Client: The target is a META domain-containing protein from Corynebacterium.

Target sequence: MSLRSSLAVASAVLLAGATTAHAASLTDTEWALADAPDAFFVLHENGTLSGNDGCNVFGGSAALDGDVLTVGGLSSTLRYCDMEVSLTSILNGTTAVTVTGDTLTLTDAQGAEWAFTTKK

Starting minibinder: QHLNYYLYLGSGENPLEDFMSLKRQIMDILDELERYIEDDPELRRARDSLKAMLELTAREVRRDPSQAREDAEFFMEQMGEFIRRVEERLRR

Co-folded model of the target and the binder:
């Protein structure tokens, strides 16, 4: 009977320990999109998310369960700008987050990955 | 079950100062609302998201006040919507 496997618990502990020892804090860090540094977001421990998409300030909710990230309720200020990448669209489509060193990676439901680095 | 809060936006002669004044008014109201929403995690998250948006927008308005009036009007509307959500919760 391999229900949820006790080995999965042991593996999770090892990965968490290694990752947290060398990673920037996932929460309360400004994570800037690698190719557009004016676009960034912050995950807050109180279950909120905020940022600037390079044009508009936005805010919403973010639920994190392990590496599963669920974003909801995004609203933004209403400036019109010509933007190549929509950070709010990336966030709305995100299912997972990982942090390795100073790099945060968001993964969407199609498996596309978006890289972020600490701002400044 | 009526929440009577007033927000005042200046005439637009100094859009930066008008925005910062409105931000202070909104922050004070959002803090006072804790007693009505402390047991509603969804409303508390919405309140905190609005506060975070205000802080980031203030940073942008200080850098470039050209949209400060439009930002102020956006947050006045968002506060109206949030107050209505709190009022609806209190009637249940």
């Amino acid at each position: 009977m391999s229900l949820r496997s006790s080995l999965a618990v042991a593996s999770a502990v090892l990965l968490a320990g290694a990752t947290t020892a060398h990673a920037a804090s996932l929460t309360d860090t400004e994570w800037a999109l690698a190719d557009a540094p004016d676009a960034f977001f912050v995950l807050h421990e109180n279950g909120t998310l905020s940022g600037n998409d390079g044009c508009n300030v936005f805010g919403g909710s973010a639920a994190l369960d392990g590496d599963v990230l669920t974003v909801g309720g995004l609203s933004s200020t209403l400036r019109y700008c010509d933007m190549e990448v929509s950070l709010t669209s990336i966030l709305n489509g995100t299912t997972a987050v990982t942090v390795t060193g100073d790099t945060l990676t968001l993964t969407d439901a199609q498996g596309a990955e978006w890289a972020f680095t600490t701002k400044k | 079950q009526h929440l009577n809060y007033y927000l005042y936006l200046g005439s637009g002669e100094n859009p930066l100062e008008d925005f910062m004044s409105l931000k202070r008014q909104i922050m004070d109201i959002l803090d006072e609302l804790e007693r009505y929403i402390e047991d509603d995690p969804e409303l508390r998250r919405a309140r905190d998201s609005l506060k975070a948006m205000l802080e980031l927008t203030a940073r942008e308005v200080r850098r470039d006040p050209s949209q400060a009036r439009e930002d102020a009007e956006f947050f006045m509307e968002q506060m109206g919507e949030f107050i209505r959500r709190v009022e609806e919760r209190l009637r249940r």

All structures and binding outcomes here are computed, not measured.

Does p.Leu56Arg give this binder better affinity than the parent sequence has?

Consultant: No, far poorer predicted affinity. The binder's Leu56, on helix 2, rests against the target's Phe40, Ser50, Gly51 and Val57. With arginine, no reliable pose emerges, suggesting that this largely nonpolar patch suits a long, charged side chain poorly.

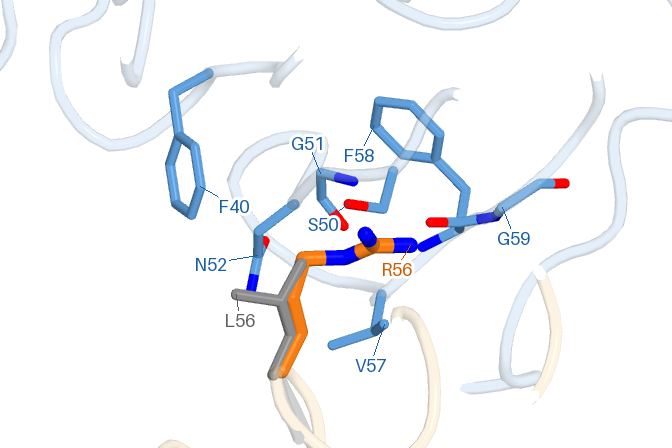
p.Leu56Arg overlaid on the parent's pose near Phe40, Ser50, Gly51 and Val57, with the old side chain gray, the new orange and target residues blue. Dashes in these pictures mark polar contacts in a single prediction; the description keeps to bonds found in a majority of the models.

Client: With p.Arg45Lys, does the binder become less sticky?

Consultant: No, it is predicted to be about equally sticky. On helix 2, either side chain lies against the target's Gly47 and Thr48, and both are long and positive.

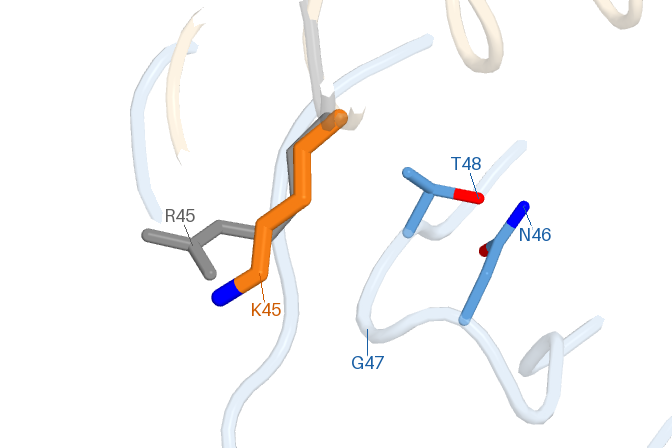
p.Arg45Lys beside the target's Asn46, Gly47 and Thr48.

Client: Is the p.Leu56Val candidate better, worse or the same for binding?

Consultant: Far worse, as modelled, with no dependable pose. Valine is nonpolar but shorter, and may not reach the target's Phe40 and Val57 as leucine does. It also suits helices less well.

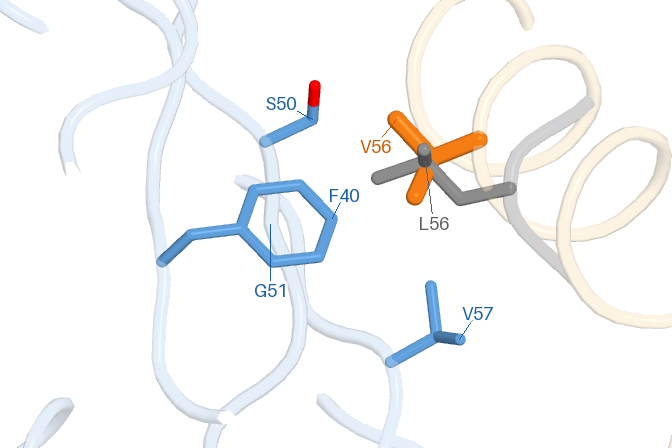
p.Leu56Val with the target's Phe40, Ser50, Gly51 and Val57.

Client: Claim: p.Ala52Tyr with p.Asp71Tyr makes a better binder. Agree or disagree?

Consultant: Agree, it is predicted to bind better, and becomes the parent sequence. On helix 2, Ala52 only grazes the target's His44 and Ser50, whereas tyrosine settles against His44. On helix 3, Tyr71 trades a salt bridge with the target's Arg79 for packing against Thr77 and Arg79. The binder's Glu60 also gains a hydrogen bond to the target's Asn52. This candidate alone cannot separate the edits.

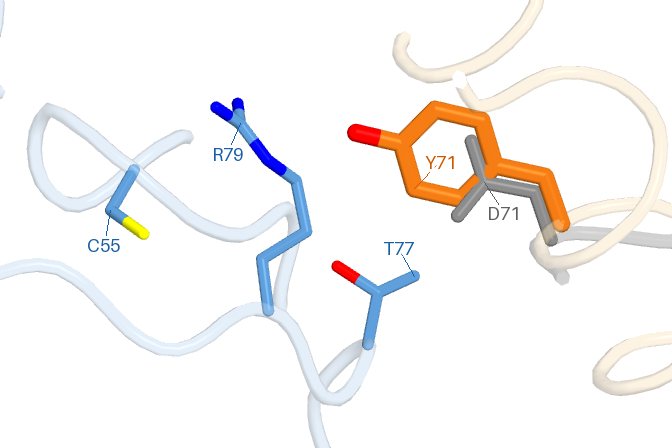
p.Asp71Tyr near the target's Thr77 and Arg79.

Client: After p.Glu70Arg, how well does it bind?

Consultant: Much less well, by prediction. Glu70, on helix 3, has no lasting target contact, while arginine hydrogen-bonds to the backbone of the target's Leu78. That added bond does not explain the drop.

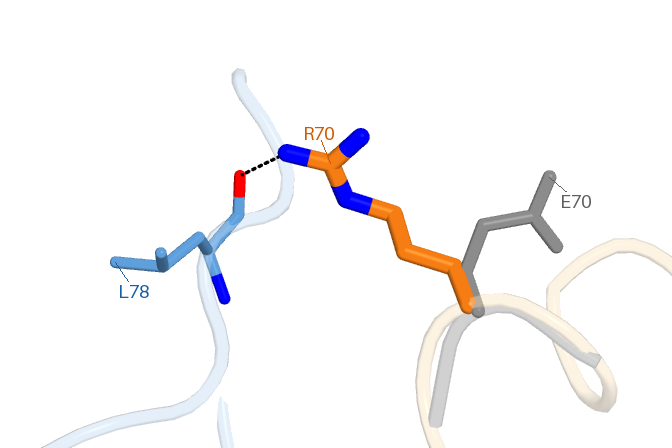
p.Glu70Arg beside the target's Leu78.

Client: Does p.Tyr71His improve affinity?

Consultant: No, computed affinity is poorer. Both rings lie against the target's Thr77 and Arg79, so the contacts leave the cause open. The smaller histidine may cover them less well.

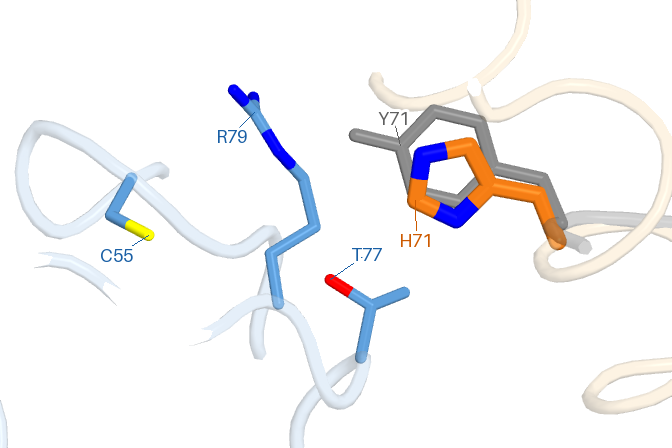
p.Tyr71His near the target's Thr77 and Arg79.

Client: Do p.Tyr52Ser and p.Leu56Val together make it less sticky?

Consultant: Yes, far less sticky in the prediction, with no trustworthy pose. Both edits shorten binder side chains, one facing the target's His44, the other its Phe40 patch. Valine alone already unsettles the starting design, so serine's share is unknown.

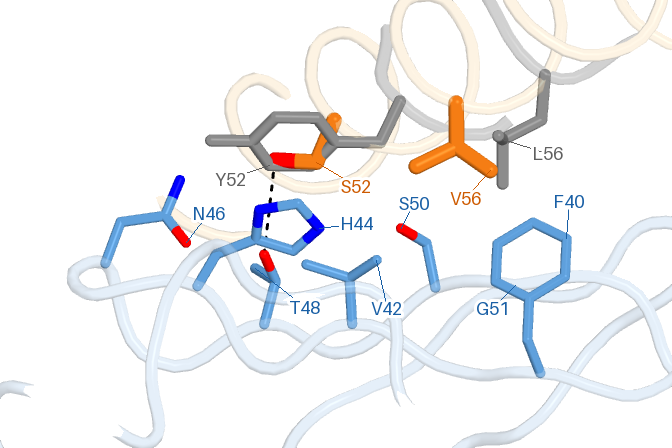
p.Tyr52Ser and p.Leu56Val with the target's Phe40, His44 and Ser50.

Client: Is the p.Met53Phe candidate better, worse or the same?

Consultant: Predicted to be worse. Phenylalanine keeps this helix 2 position against the target's Val57, Phe58 and Gly59, and adds Ser50. Nearby contacts rearrange, though: the binder's Arg45 swaps packing on the target's Gly47 and Thr48 for a hydrogen bond to Gly47's backbone, and the binder's Asp48 loses its bond to the target's Asn46. The rigid ring may shift the helix.

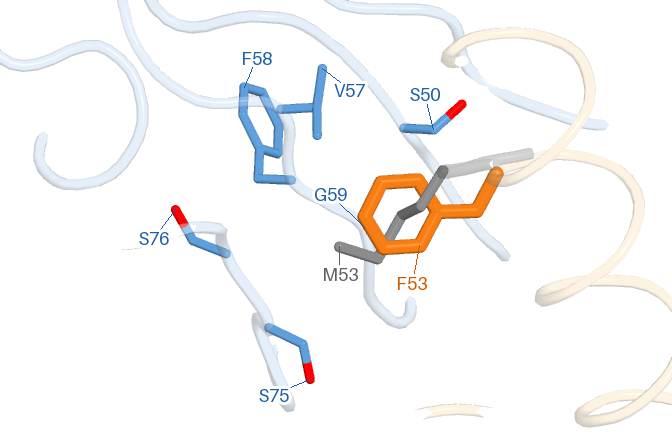
p.Met53Phe with the target's Ser50, Val57, Phe58 and Gly59.

Client: Claim: p.Arg45Tyr with p.Arg59Tyr binds better. Agree?

Consultant: Disagree; predicted binding is far worse, and the pose is uncertain. In the parent sequence, Arg45 lies against the target's Gly47 and Thr48, and Arg59, further along helix 2, forms a salt bridge with its Glu30. Tyrosine cannot supply that charge, but either edit could be responsible.

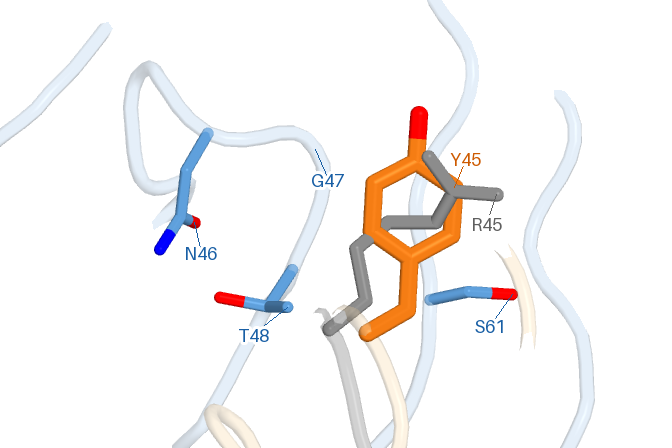
p.Arg45Tyr near the target's Asn46, Gly47 and Thr48.

Client: How well does it bind after p.Ser49Asp?

Consultant: Far less well, as computed. Aspartate keeps this helix 2 residue's hydrogen bond to the backbone of the target's Gly60 and adds contact with Gly59, while the binder's Glu60 loses its bond to the target's Asn52. Burying a charge against the strand may be costly.

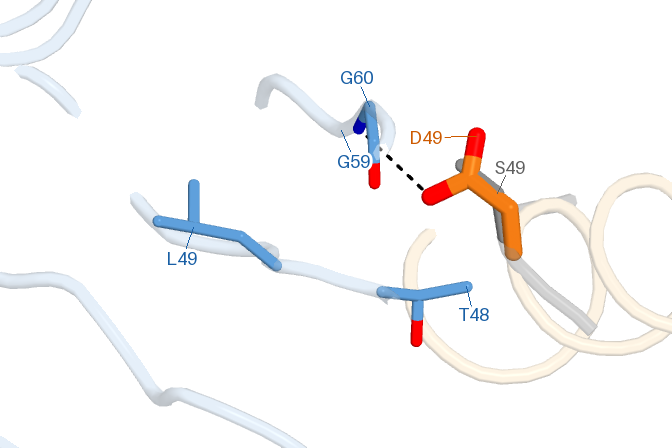
p.Ser49Asp beside the target's Gly59 and Gly60.

Client: Does p.Tyr71Asp give better affinity?

Consultant: Yes, better predicted affinity, making this the parent sequence. Position 71 gives up the target's Thr77 but regains the salt bridge with Arg79, and the binder's Phe75 now meets Thr77. Charge pairing seems preferable to a ring here. Only p.Ala52Tyr now differs from the start, so it earns the credit for the earlier gain.

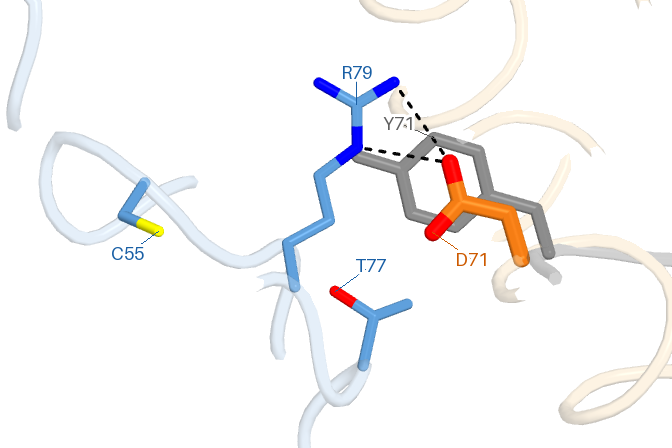
p.Tyr71Asp near the target's Thr77 and Arg79.

Client: On this parent sequence, does p.Glu70Arg make it less sticky?

Consultant: No, it is predicted to become stickier, and the edit is kept. Where glutamate has no lasting contact, arginine again bonds to the backbone of the target's Leu78, but now also lies against Leu78 and Tyr80 and hydrogen-bonds to Tyr80. The two arginine candidates differ only at binder position 71, so Asp71 may hold this target loop where arginine can engage it.

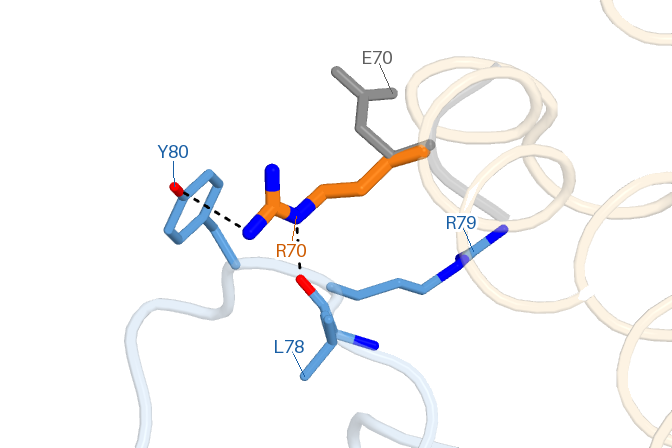
p.Glu70Arg with the target's Leu78, Arg79 and Tyr80.

Client: Is the p.Met53Ala candidate better, worse or the same?

Consultant: Far worse in the prediction. Methionine spans the target's Val57, Phe58 and Gly59, while alanine just brushes Val57, probably leaving a gap. Given the phenylalanine result, this site seems to want both length and flexibility.

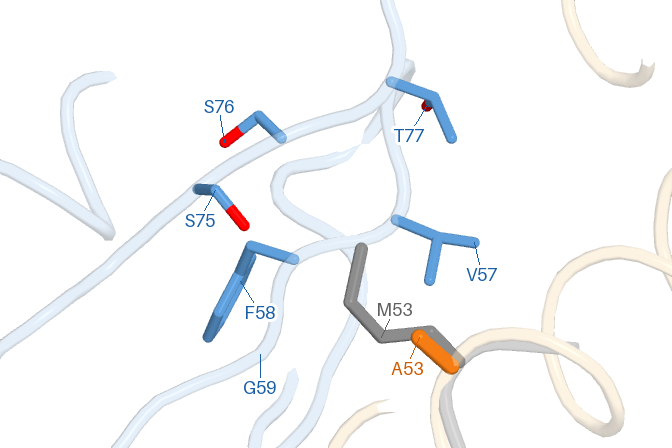
p.Met53Ala facing the target's Val57, Phe58 and Gly59.

Client: Claim: p.Tyr52Glu makes a better binder. Agree?

Consultant: Disagree; predicted binding is about equal, so Tyr52 stays. Glutamate still meets the target's His44 and adds hydrogen bonds to Asn46 and Thr48, while the binder's Arg45 loses touch with Asn46. Reaching His44 may matter more than having a ring.

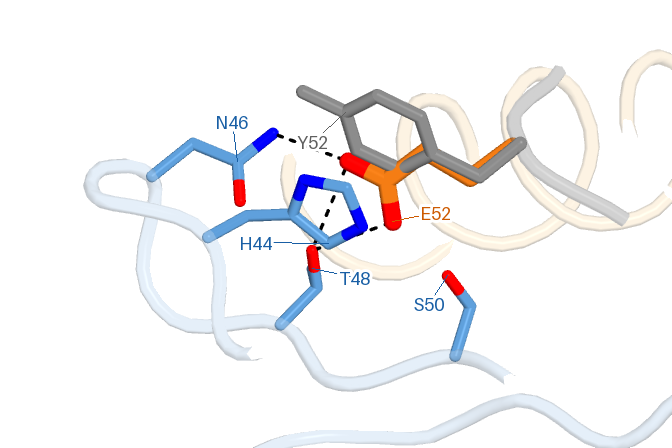
p.Tyr52Glu with the target's His44, Asn46 and Thr48.

Client: After p.Arg70Asp, how well does it bind?

Consultant: Less well, according to the prediction. Aspartate, probably too short, loses arginine's hold on the target's Leu78 and Tyr80. The binder's Gln67 also lets go of Tyr80, and its Asp71 no longer packs against the target's Arg79, suggesting that these contacts support one another.

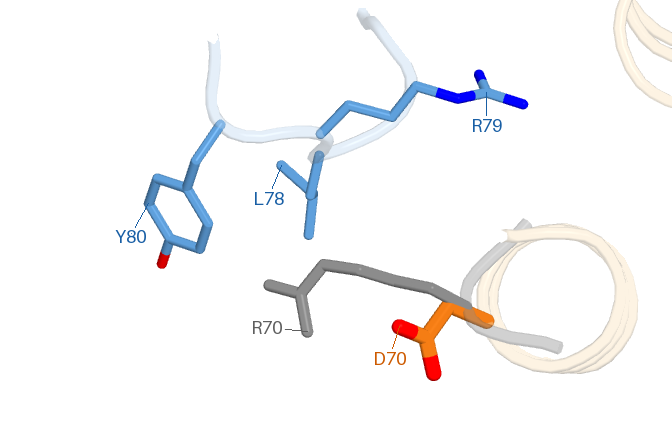
p.Arg70Asp near the target's Leu78, Arg79 and Tyr80.

Client: Does p.Asp48His with p.Gln67Val give better affinity?

Consultant: No, far poorer computed affinity. On helix 2, His48 keeps the hydrogen bond to the target's Asn46, adds one to Thr48 and packs against His44 and Asn46. In the binder's loop, Val67 retains the target's Arg79 but loses Tyr80, including glutamine's bond to its backbone. Helix 3 also sheds packing against the target's Thr77, Leu78 and Arg79. Those losses point toward valine, though neither edit is isolated.

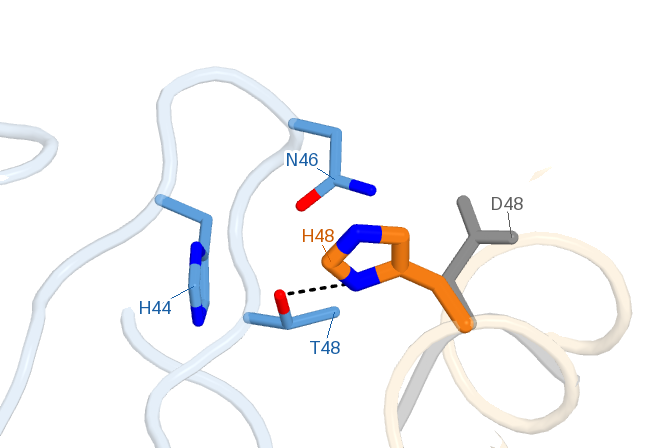
p.Asp48His with the target's His44, Asn46 and Thr48.

Client: With p.Arg63Leu, does it become less sticky?

Consultant: No, about equally sticky as modelled, and the parent sequence stands. Neither residue at this helix 2 position makes a lasting target contact, which probably explains the indifference.

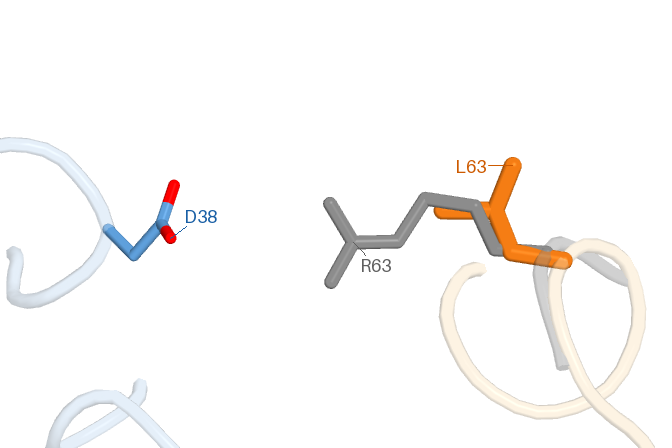
p.Arg63Leu with the target's Asp38.

Client: Which design is best overall?

Consultant: The one carrying p.Ala52Tyr and p.Glu70Arg. It is predicted to bind far better than the start, with a confidently modelled interface.

Final sequence: QHLNYYLYLGSGENPLEDFMSLKRQIMDILDELERYIEDDPELRRARDSLKYMLELTAREVRRDPSQARRDAEFFMEQMGEFIRRVEERLRR

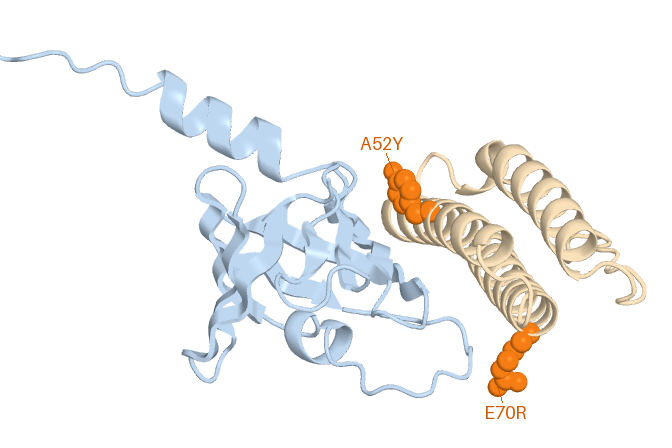
The final complex, target pale blue and binder pale orange, with the side chains from p.Ala52Tyr and p.Glu70Arg as orange spheres.

Client: What does this target want from a binder?

Consultant: The predictions favor well-fitted nonpolar side chains on helix 2, facing the target's strands: Leu56 against Phe40 and Val57, and flexible Met53 across Val57 to Gly59. Binder position 52 does well with a side chain that reaches the target's His44, either tyrosine or glutamate. Position 45 accepts arginine or lysine, and serine is preferred to aspartate at 49.

For the target's loop from Ser76 to Tyr80, they favor the binder's Asp71 paired with Arg79 and, alongside it, Arg70 reaching Leu78 and Tyr80. The binder's Gln67, Phe74 and Phe75 also meet this loop, and its Arg59 pairs with the target's Glu30, though their individual contributions are untested.

In the binder, the predictions argue against shortening 53 or 56, phenylalanine at 53, arginine at 56, an acid in place of Arg70, and rings at 71, particularly tyrosine beside Arg70. Added hydrogen bonds alone do not ensure better predicted binding; neighboring contacts seem to matter as much.